# Editing a nanobody against a bacterial DUF5659 protein

The starting design was a 121-residue nanobody with no reliably defined position on its target, a bacterial DUF5659 domain-containing protein. All structures and outcomes here came from computed models of the interface, not from measurements.

Target: MKKPLAFHDIYCVAFADLKGIPIKLTREGNRVIFLLPDEPNTYRVLGEFNNNPSLPLLDFVTHLKKIRAQMIALRG

Starting nanobody: QVQLVESGGGLVQAGGSLRLSCAASGFTIRKYHAYWYRQAPGKEREWVAAITDEDDRTRYADSVKGRFTISRDNAKNTVYLQMNSLKPEDTAVYYCNVFNFRRAFRQNSYWGQGTQVTVSA

The two are predicted to dock like this:
């Protein structure tokens, strides 16, 4: 099993979630980190994010709110 | 003061090779994921290759897998893209990008200006 990619940036993670990338959250000390699969599709989606894409705004906000709620729940 | 500078582009015949360099100044490239992207005229910018921060895992787009190699030399603060077996469809402006995903709520993304690669039939 490949070591997952660890991220701290909720915005790129919310975009990845919108694109169907499986997102896992875990605690690293007192912080929550986001784990994404180390596979080509993840890198492709991150490249889309880095290129300032056009997307349905409210769909992105929905995914952002979902990820944020999961992060808050895990931190306590 | 923070800068990424690409070099190594040019005109090459199909089947040839080029090595692109992306030199960083003002920050330590090791702390960043590094990426190469390319954009052909009339097309969207597409991801080509990535190398992870500290553990140097590499990944490639299917269109370049087996032909291109991304690498990093932390002593020279530089990321490379070795491009072999070049095809006319590889013609594009190639961009270096670095991104630090380890800092919460802060994007530390820097782009180079791009370097032109032209592959003639």
């Amino acid at each position: 099993m490949k070591k997952p990619l660890a991220f701290h940036d909720i915005y790129c993670v919310a975009f990845a979630d919108l694109k169907g990338i499986p997102i896992k959250l875990t605690r690293e000390g007192n912080r929550v980190i986001f784990l994404l699969p180390d596979e080509p599709n993840t890198y492709r989606v991150l490249g889309e994010f880095n290129n300032n894409p056009s997307l349905p705004l409210l769909d992105f906000v929905t995914h952002l709110k979902k990820i944020r709620a999961q992060m808050i729940a895990l931190r306590g | 003061q923070v800068q990424l500078v690409e070099s190594g582009g040019g005109l090459v015949q199909a089947g040839g090779s080029l090595r692109l360099s992306c030199a960083a100044s003002g920050f330590t490239i090791r702390k960043y994921h590094a990426y190469w992207y390319r954009q052909a005229p009339g097309k969207e910018r597409e991801w080509v290759a990535a190398i992870t921060d500290e553990d140097d895992r590499t990944r490639y787009a299917d269109s370049v897998k087996g032909r291109f190699t991304i690498s990093r030399d932390n002593a020279k603060n530089t990321v490379y893209l070795q491009m072999n077996s070049l095809k006319p469809e590889d013609t594009a402006v190639y961009y270096c990008n670095v991104f630090n995903f380890r800092r919460a709520f802060r994007q530390n993304s820097y782009w180079g200006q791009g370097t032109q690669v032209t592959v003639s039939a």

Each design was made from the running best and compared with it. Numbering runs sequentially along each chain, without an antibody scheme. All edits were in the nanobody, whose binding loops are CDR1, CDR2 and CDR3.

## Arg103→Lys and Phe105→His

Neither of these CDR3 residues had an identifiable partner at the start. Predicted affinity was essentially unchanged, and the nanobody still lacked a settled position.

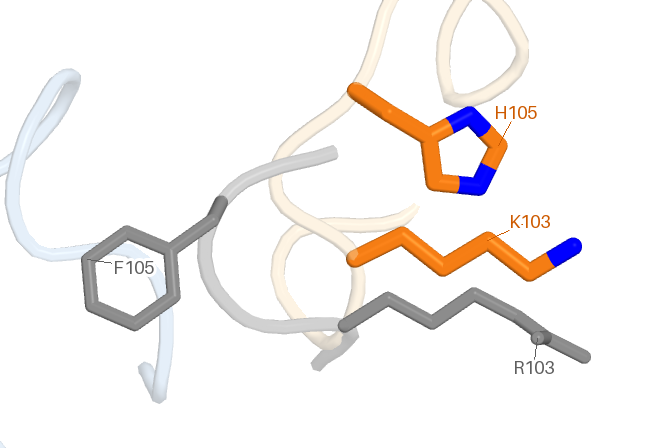
Arg103→Lys and Phe105→His, with no target residue close enough to draw; close-ups show old side chains in gray, new ones in orange and target residues in blue. Only one of the repeated predictions is pictured each time, with dashes for its possible hydrogen bonds; only those that persist from model to model count as bonds in the text.

## Arg59→Tyr and Ala104→Pro

Arg59 in CDR2 and Ala104 in CDR3 likewise had no assignable contacts. The edits left predicted affinity about level and the placement uncertain.

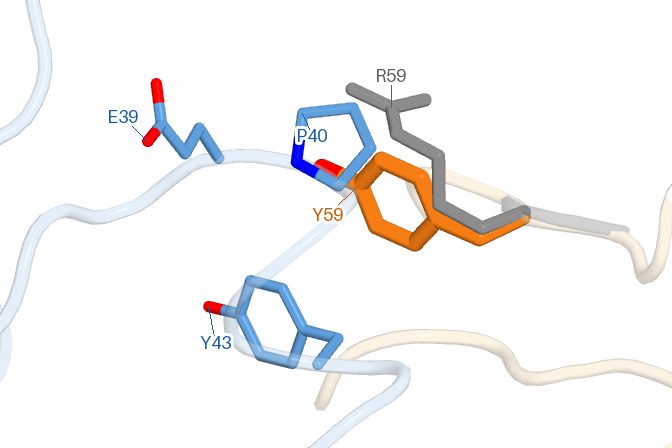
Arg59→Tyr with target Glu39, Pro40 and Tyr43, the old binder overlaid on the new pose.

## Arg102→Leu and Arg103→Tyr

Two CDR3 arginines without defined partners gave way to uncharged residues. Predicted affinity held steady, and no dependable binding mode emerged.

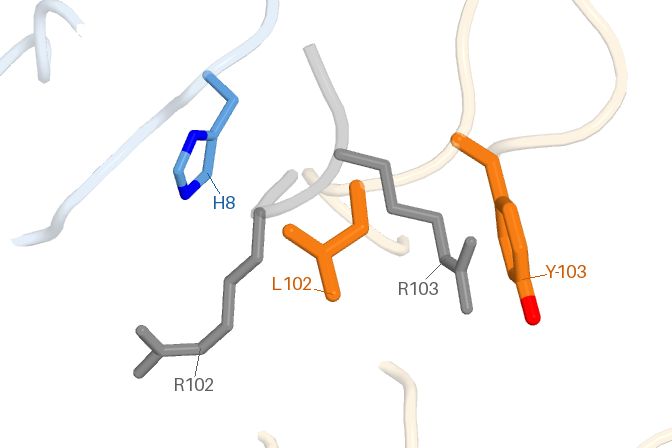
Arg102→Leu and Arg103→Tyr with target His8.

## Tyr35→Lys and Arg102→Ile

This design replaced a CDR1 ring and a CDR3 charge, neither with established contacts. Predicted affinity decreased. With both models uncertain, contacts could not explain why.

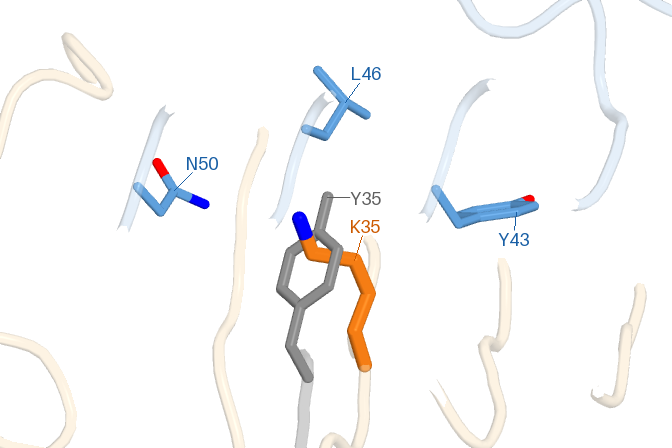
Tyr35→Lys with target Tyr43, Leu46 and Asn50.

## Asp55→Trp and Ala104→Thr

Asp55 in CDR2 and Ala104 in CDR3, both without known partners, were enlarged. There was little change in predicted affinity. Although Trp55 lay against target Lys3 and Thr104 against target His8, the starting design remained the running best.

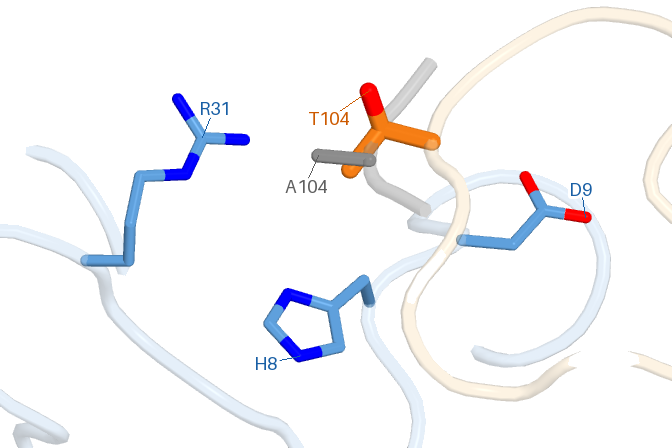
Ala104→Thr with target His8, Asp9 and Arg31.

## Phe99→Trp and Phe101→Glu

Two CDR3 phenylalanines with undefined contacts became a larger aromatic residue and an acid. Predicted affinity increased, and both edits were carried forward.

Trp99 nestled against target Phe7, Cys12 and Asn50, while Glu101 also met Phe7. The broad indole ring may have anchored the loop, though this design could not separate the two edits.

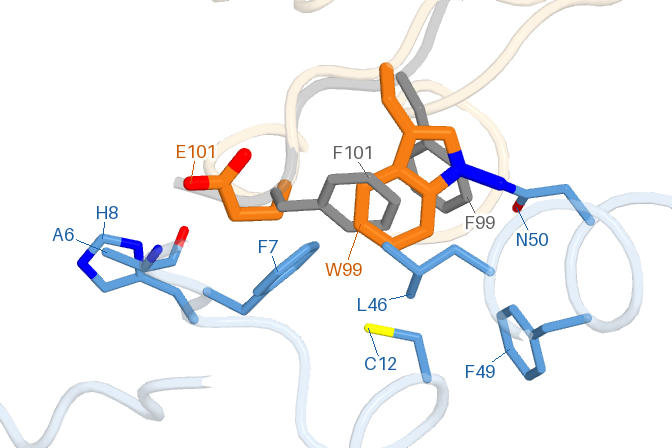
Phe99→Trp and Phe101→Glu with target Phe7, His8, Cys12 and Asn50.

## Asn97→His and Ser109→Asp

In CDR3, Asn97 grazed target Asn50, and Ser109 hydrogen-bonded to it. Replacing both decreased predicted affinity.

His97 rested on Asn50, but Asp109 made no lasting contact, and hydrogen bonds to target Asp9 and the Tyr43 backbone disappeared elsewhere. New packing apparently did not repay the lost bonds.

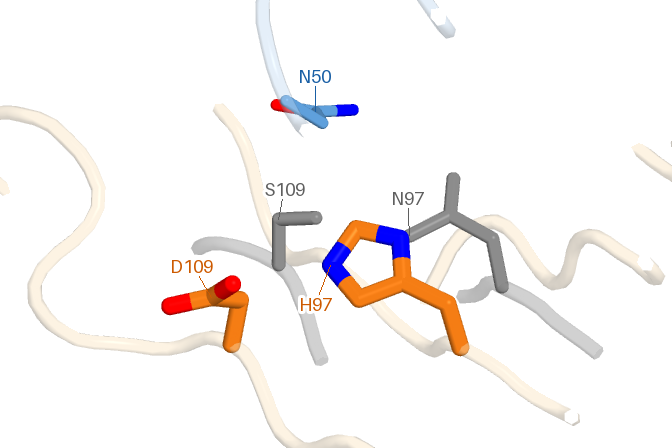
Asn97→His and Ser109→Asp with target Asn50.

## Asp55→Trp and Arg103→Ser

Asp55 only brushed target Lys3, and Arg103 had no consistent partner. Predicted affinity increased, making this the running best.

Neither new side chain held a target contact. Elsewhere, binder Glu101 gained a hydrogen bond to target His8, while contacts with target Phe49 and Asp9 were lost. The benefit was probably indirect and could not be assigned to either edit.

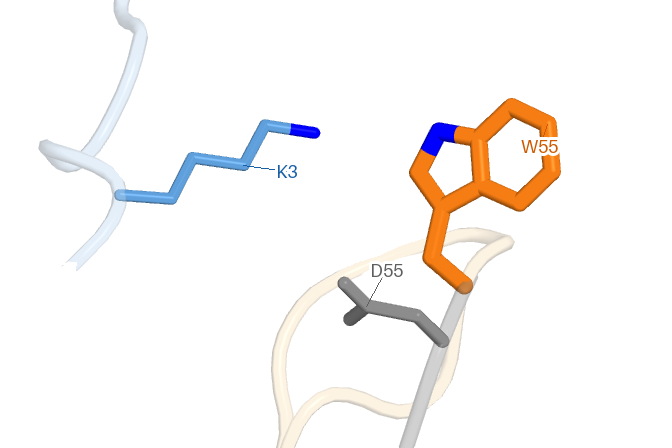
Asp55→Trp with target Lys3.

## Tyr35→Ile

Binder Tyr35 leaned on target Tyr43. This single edit decreased predicted affinity sharply.

Ile35 still touched Tyr43, but binder Trp99 lost its packing against target Asn50, and Glu101 its hydrogen bond to target His8. A short, branched side chain probably could not support the interface as the long phenolic ring had.

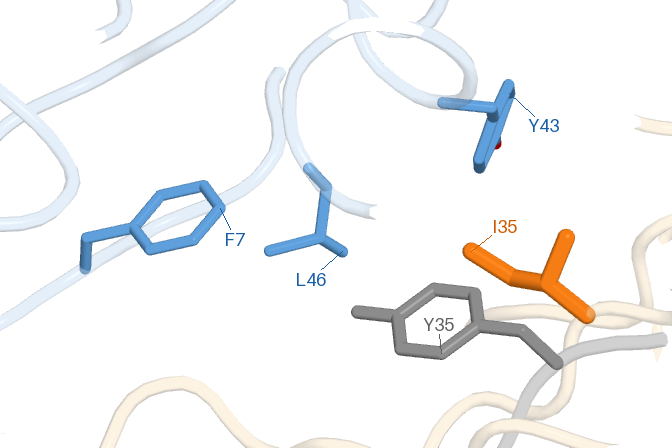
Tyr35→Ile with target Phe7, Tyr43 and Leu46.

## Arg102→Leu and Ser109→Pro

Arg102 lay against target His8, near the similarly charged target Arg31, while Ser109 hydrogen-bonded to target Asn50. Predicted affinity decreased.

Leu102 kept the His8 contact, but Pro109, lacking a hydroxyl, let go of Asn50. Binder Glu101 also lost its bond to His8. Any relief of charge repulsion, along with new bonds to target Asn50 and Asn51, seemingly fell short of these costs.

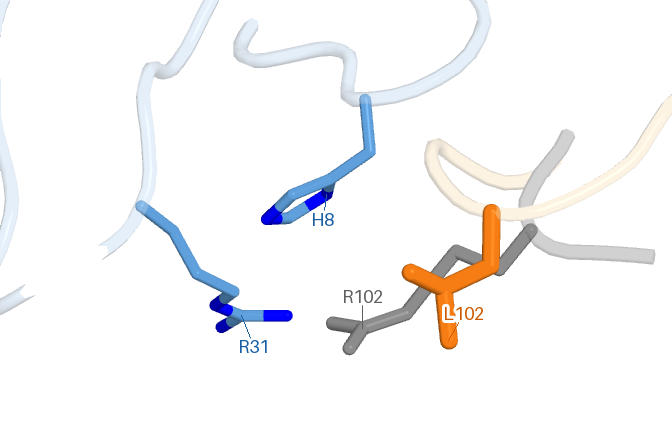
Arg102→Leu with target His8 and Arg31.

## Arg59→Gly

Arg59 in CDR2 formed a salt bridge with target Asp38 and touched target Tyr43, but also sat near the target's positive Lys2. Removing its side chain produced a large increase in predicted affinity and a new running best.

Gly59 hardly reached Tyr43. The nanobody shifted, and its Tyr35 took over from its Tyr37 in hydrogen-bonding to the backbone of target Tyr43 and Gly47. Shedding bulk, repulsion or both may have allowed a fit worth more than the salt bridge.

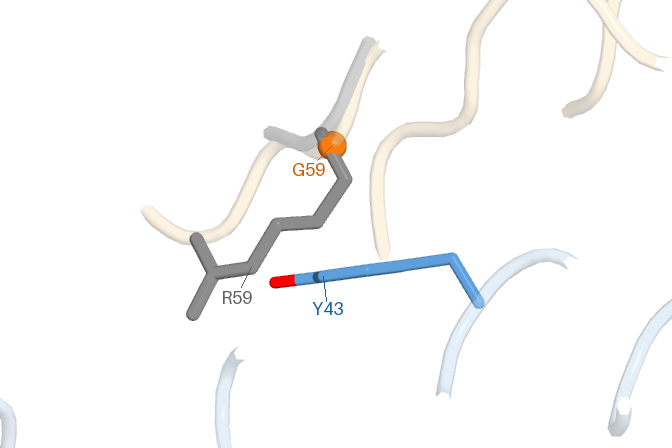
Arg59→Gly with target Tyr43, the old binder overlaid on the new pose.

## Glu101→Pro and Ser109→Asn

Glu101 touched target Phe7 and bonded to the backbone of target His8, and Ser109 bonded to target Asn50. Together the edits decreased predicted affinity.

Both replacements kept those partners, yet binder Tyr35 lost its bonds to the target backbone as Tyr37 regained contacts. The local contacts offered no clear explanation.

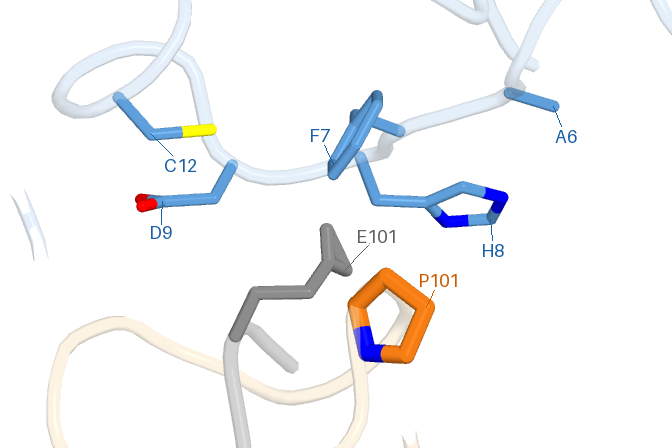
Glu101→Pro with target Phe7, His8 and Asp9.

## Tyr35→Gln and Gly59→Met

Tyr35 lay against target Tyr43 and Gly47 and bonded to their backbone, while Gly59 skimmed Tyr43. Predicted affinity decreased steeply.

Gln35 held Tyr43 but not Gly47, and Met59 pressed against target Pro40 and Tyr43. The nanobody moved, and its Arg57 lost contact with target Lys3 and Leu5. Either the missing ring or the restored bulk could have been responsible.

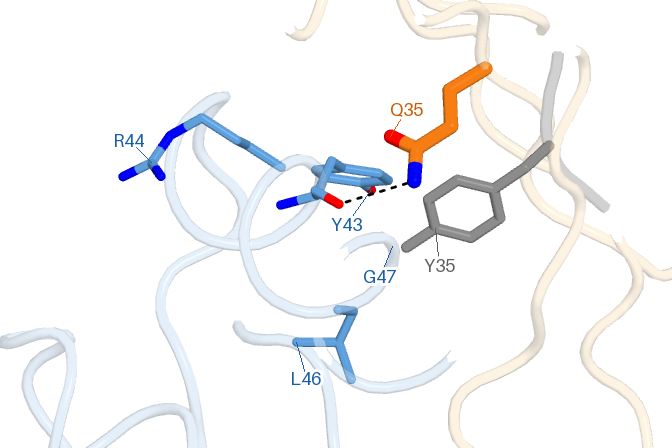
Tyr35→Gln with target Tyr43, Arg44, Leu46 and Gly47.

## Tyr35→Ile and Glu101→Arg

Tyr35 gripped the target helix at Tyr43 and Gly47, and Glu101 engaged target Phe7 and His8. A large decrease in predicted affinity followed, and the nanobody could no longer be placed reliably. Isoleucine had already been costly alone, so the charge reversal's share was unclear.

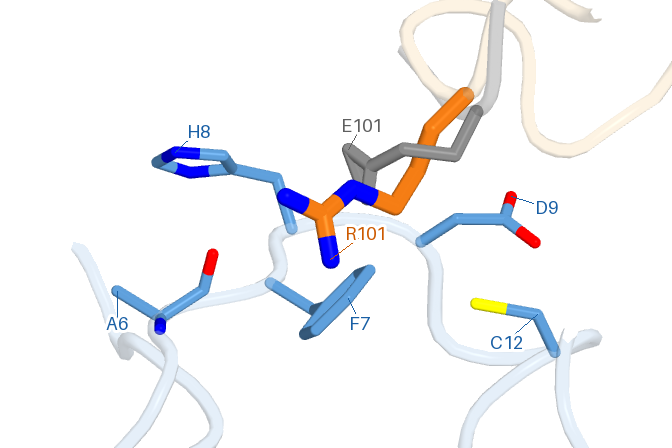
Glu101→Arg overlaid on the earlier pose, with target Phe7, His8 and Asp9.

## Tyr35→Lys and Ser109→Lys

Lysines replaced two hydrogen-bonding residues: Tyr35, at target Tyr43 and Gly47, and Ser109, at target Asn50. Predicted affinity decreased greatly, and no trustworthy pose remained. Flexible, charged chains were probably poor substitutes for hydroxyl-bearing ones along this helix.

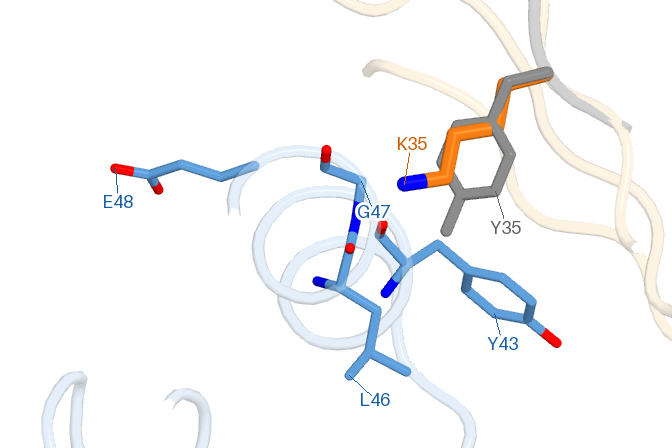
Tyr35→Lys overlaid on the earlier pose, with target Tyr43, Leu46, Gly47 and Glu48.

## Trp99→Tyr

Trp99 rested on target Leu46 and Asn50. Exchanging it for tyrosine decreased predicted affinity sharply.

Tyr99 hydrogen-bonded to target Asp9 and touched Phe49 and Asn50, while binder Tyr35 lost its bonds to the helix. The site appeared to need the breadth of tryptophan, for which a smaller ring with a hydrogen bond was no substitute.

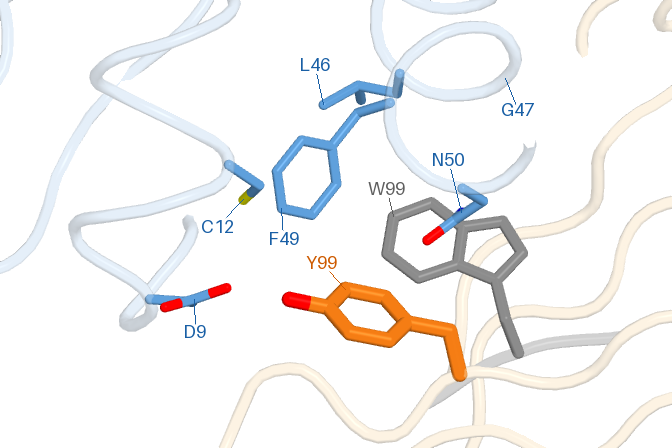
Trp99→Tyr with target Asp9, Leu46, Phe49 and Asn50.

## Trp99→Phe and Glu101→Pro

These edits altered the residues facing target Leu46 and Asn50 and target Phe7 and His8, respectively. The decrease in predicted affinity was large, and the binding mode became uncertain. This fitted a need for the larger ring at 99, although proline may have contributed.

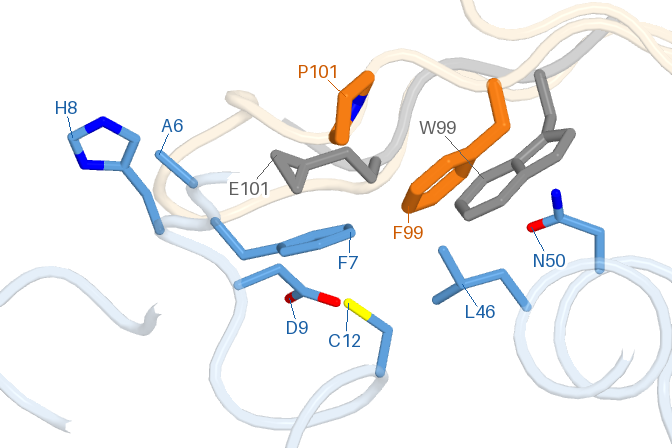
Trp99→Phe and Glu101→Pro with target Phe7, His8, Leu46 and Asn50.

## Ala50→Ser and Trp55→Asp

In CDR2, Ala50 sat against target Tyr43, while Trp55, here returned to its original aspartate, had no regular partner. Predicted affinity increased, and both edits were kept.

Ser50 only grazed Tyr43, and Asp55 made no lasting contact. Binder Tyr35 traded its backbone bonds and Tyr43 contact for packing on target Asn50, while binder Tyr37 bonded to the backbone of target Gly47. Similar rearrangements had accompanied decreases, so the contacts did not explain this gain.

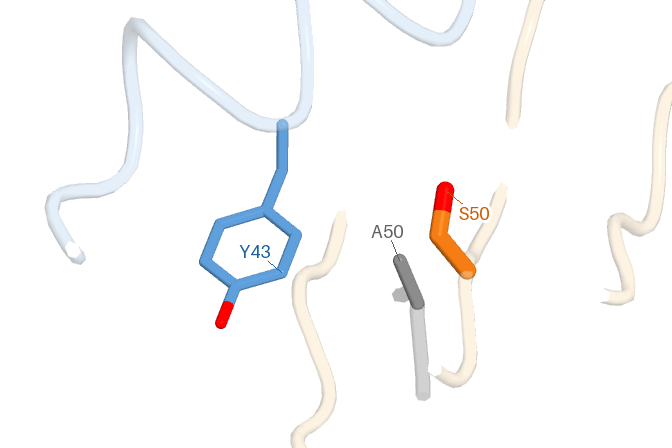
Ala50→Ser with target Tyr43.

## Arg102→Trp and Ser109→Asp

Arg102 lay against target His8, and Ser109 now only brushed target Asn50. Predicted affinity decreased greatly, leaving no dependable pose from which to infer a cause. Asp109 had appeared in an earlier decrease, but was never tested alone.

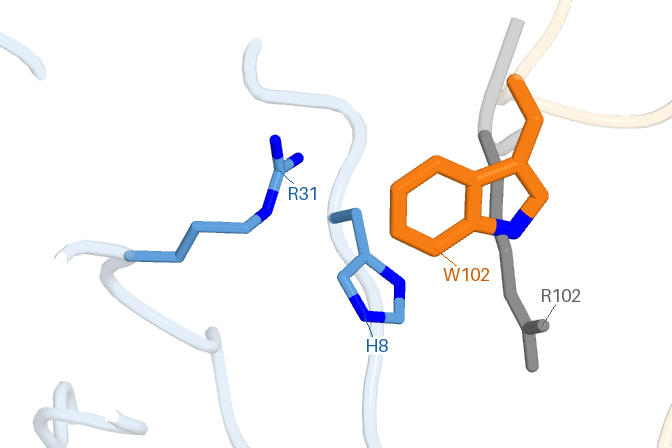
Arg102→Trp overlaid on the earlier pose, with target His8 and Arg31.

## The best design and what the target favored

The best design overall carried Ala50→Ser, Arg59→Gly, Phe99→Trp, Phe101→Glu and Arg103→Ser. Its predicted affinity was far above that of the start, and its interface was modelled with confidence.

Final nanobody: QVQLVESGGGLVQAGGSLRLSCAASGFTIRKYHAYWYRQAPGKEREWVASITDEDDRTGYADSVKGRFTISRDNAKNTVYLQMNSLKPEDTAVYYCNVWNERSAFRQNSYWGQGTQVTVSA

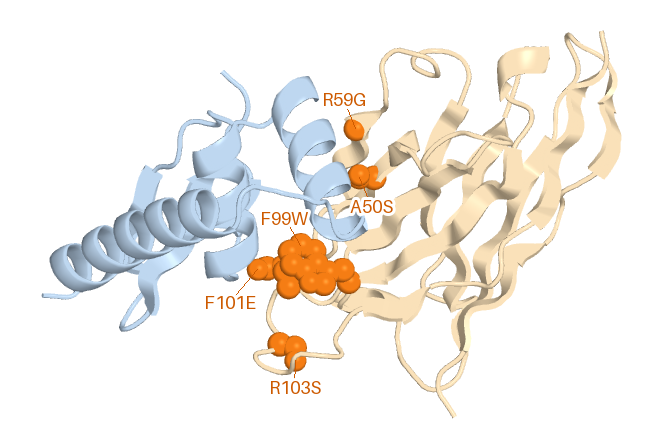
The final complex, with the target pale blue, the binder pale orange and side chains that differ from the start as orange spheres.

The predictions favored a binder spanning two target patches, the segment from Lys3 to Cys12 and the helical face from Tyr43 to Asn51. A tryptophan at binder position 99 bridged them, touching Asp9, Cys12, Phe49 and Asn50.

Along the helix, the models favored aromatic side chains. Binder Tyr35 and the framework residues Tyr37 and Trp47 gathered around target Gly47, whose lack of a side chain lets rings approach the backbone. Binder Asn97 and Arg45 added hydrogen bonds to target Asn50 and Asn51, respectively.

The other patch suited polar side chains that could also pack. Binder Glu101 lay on target Phe7 and bonded to His8 and the Asp9 backbone, flanked by binder His33 on Phe7 and Arg102 on His8. Binder Arg57 bonded to the backbone of target Lys3 and Pro4 and formed a salt bridge with target Asp38.

The predictions favored glycine at binder position 59, even at the cost of a salt bridge, and argued most clearly against replacing Tyr35 or shrinking Trp99. They also favored keeping Glu101, Arg102 and Ser109, though that evidence came only from paired edits.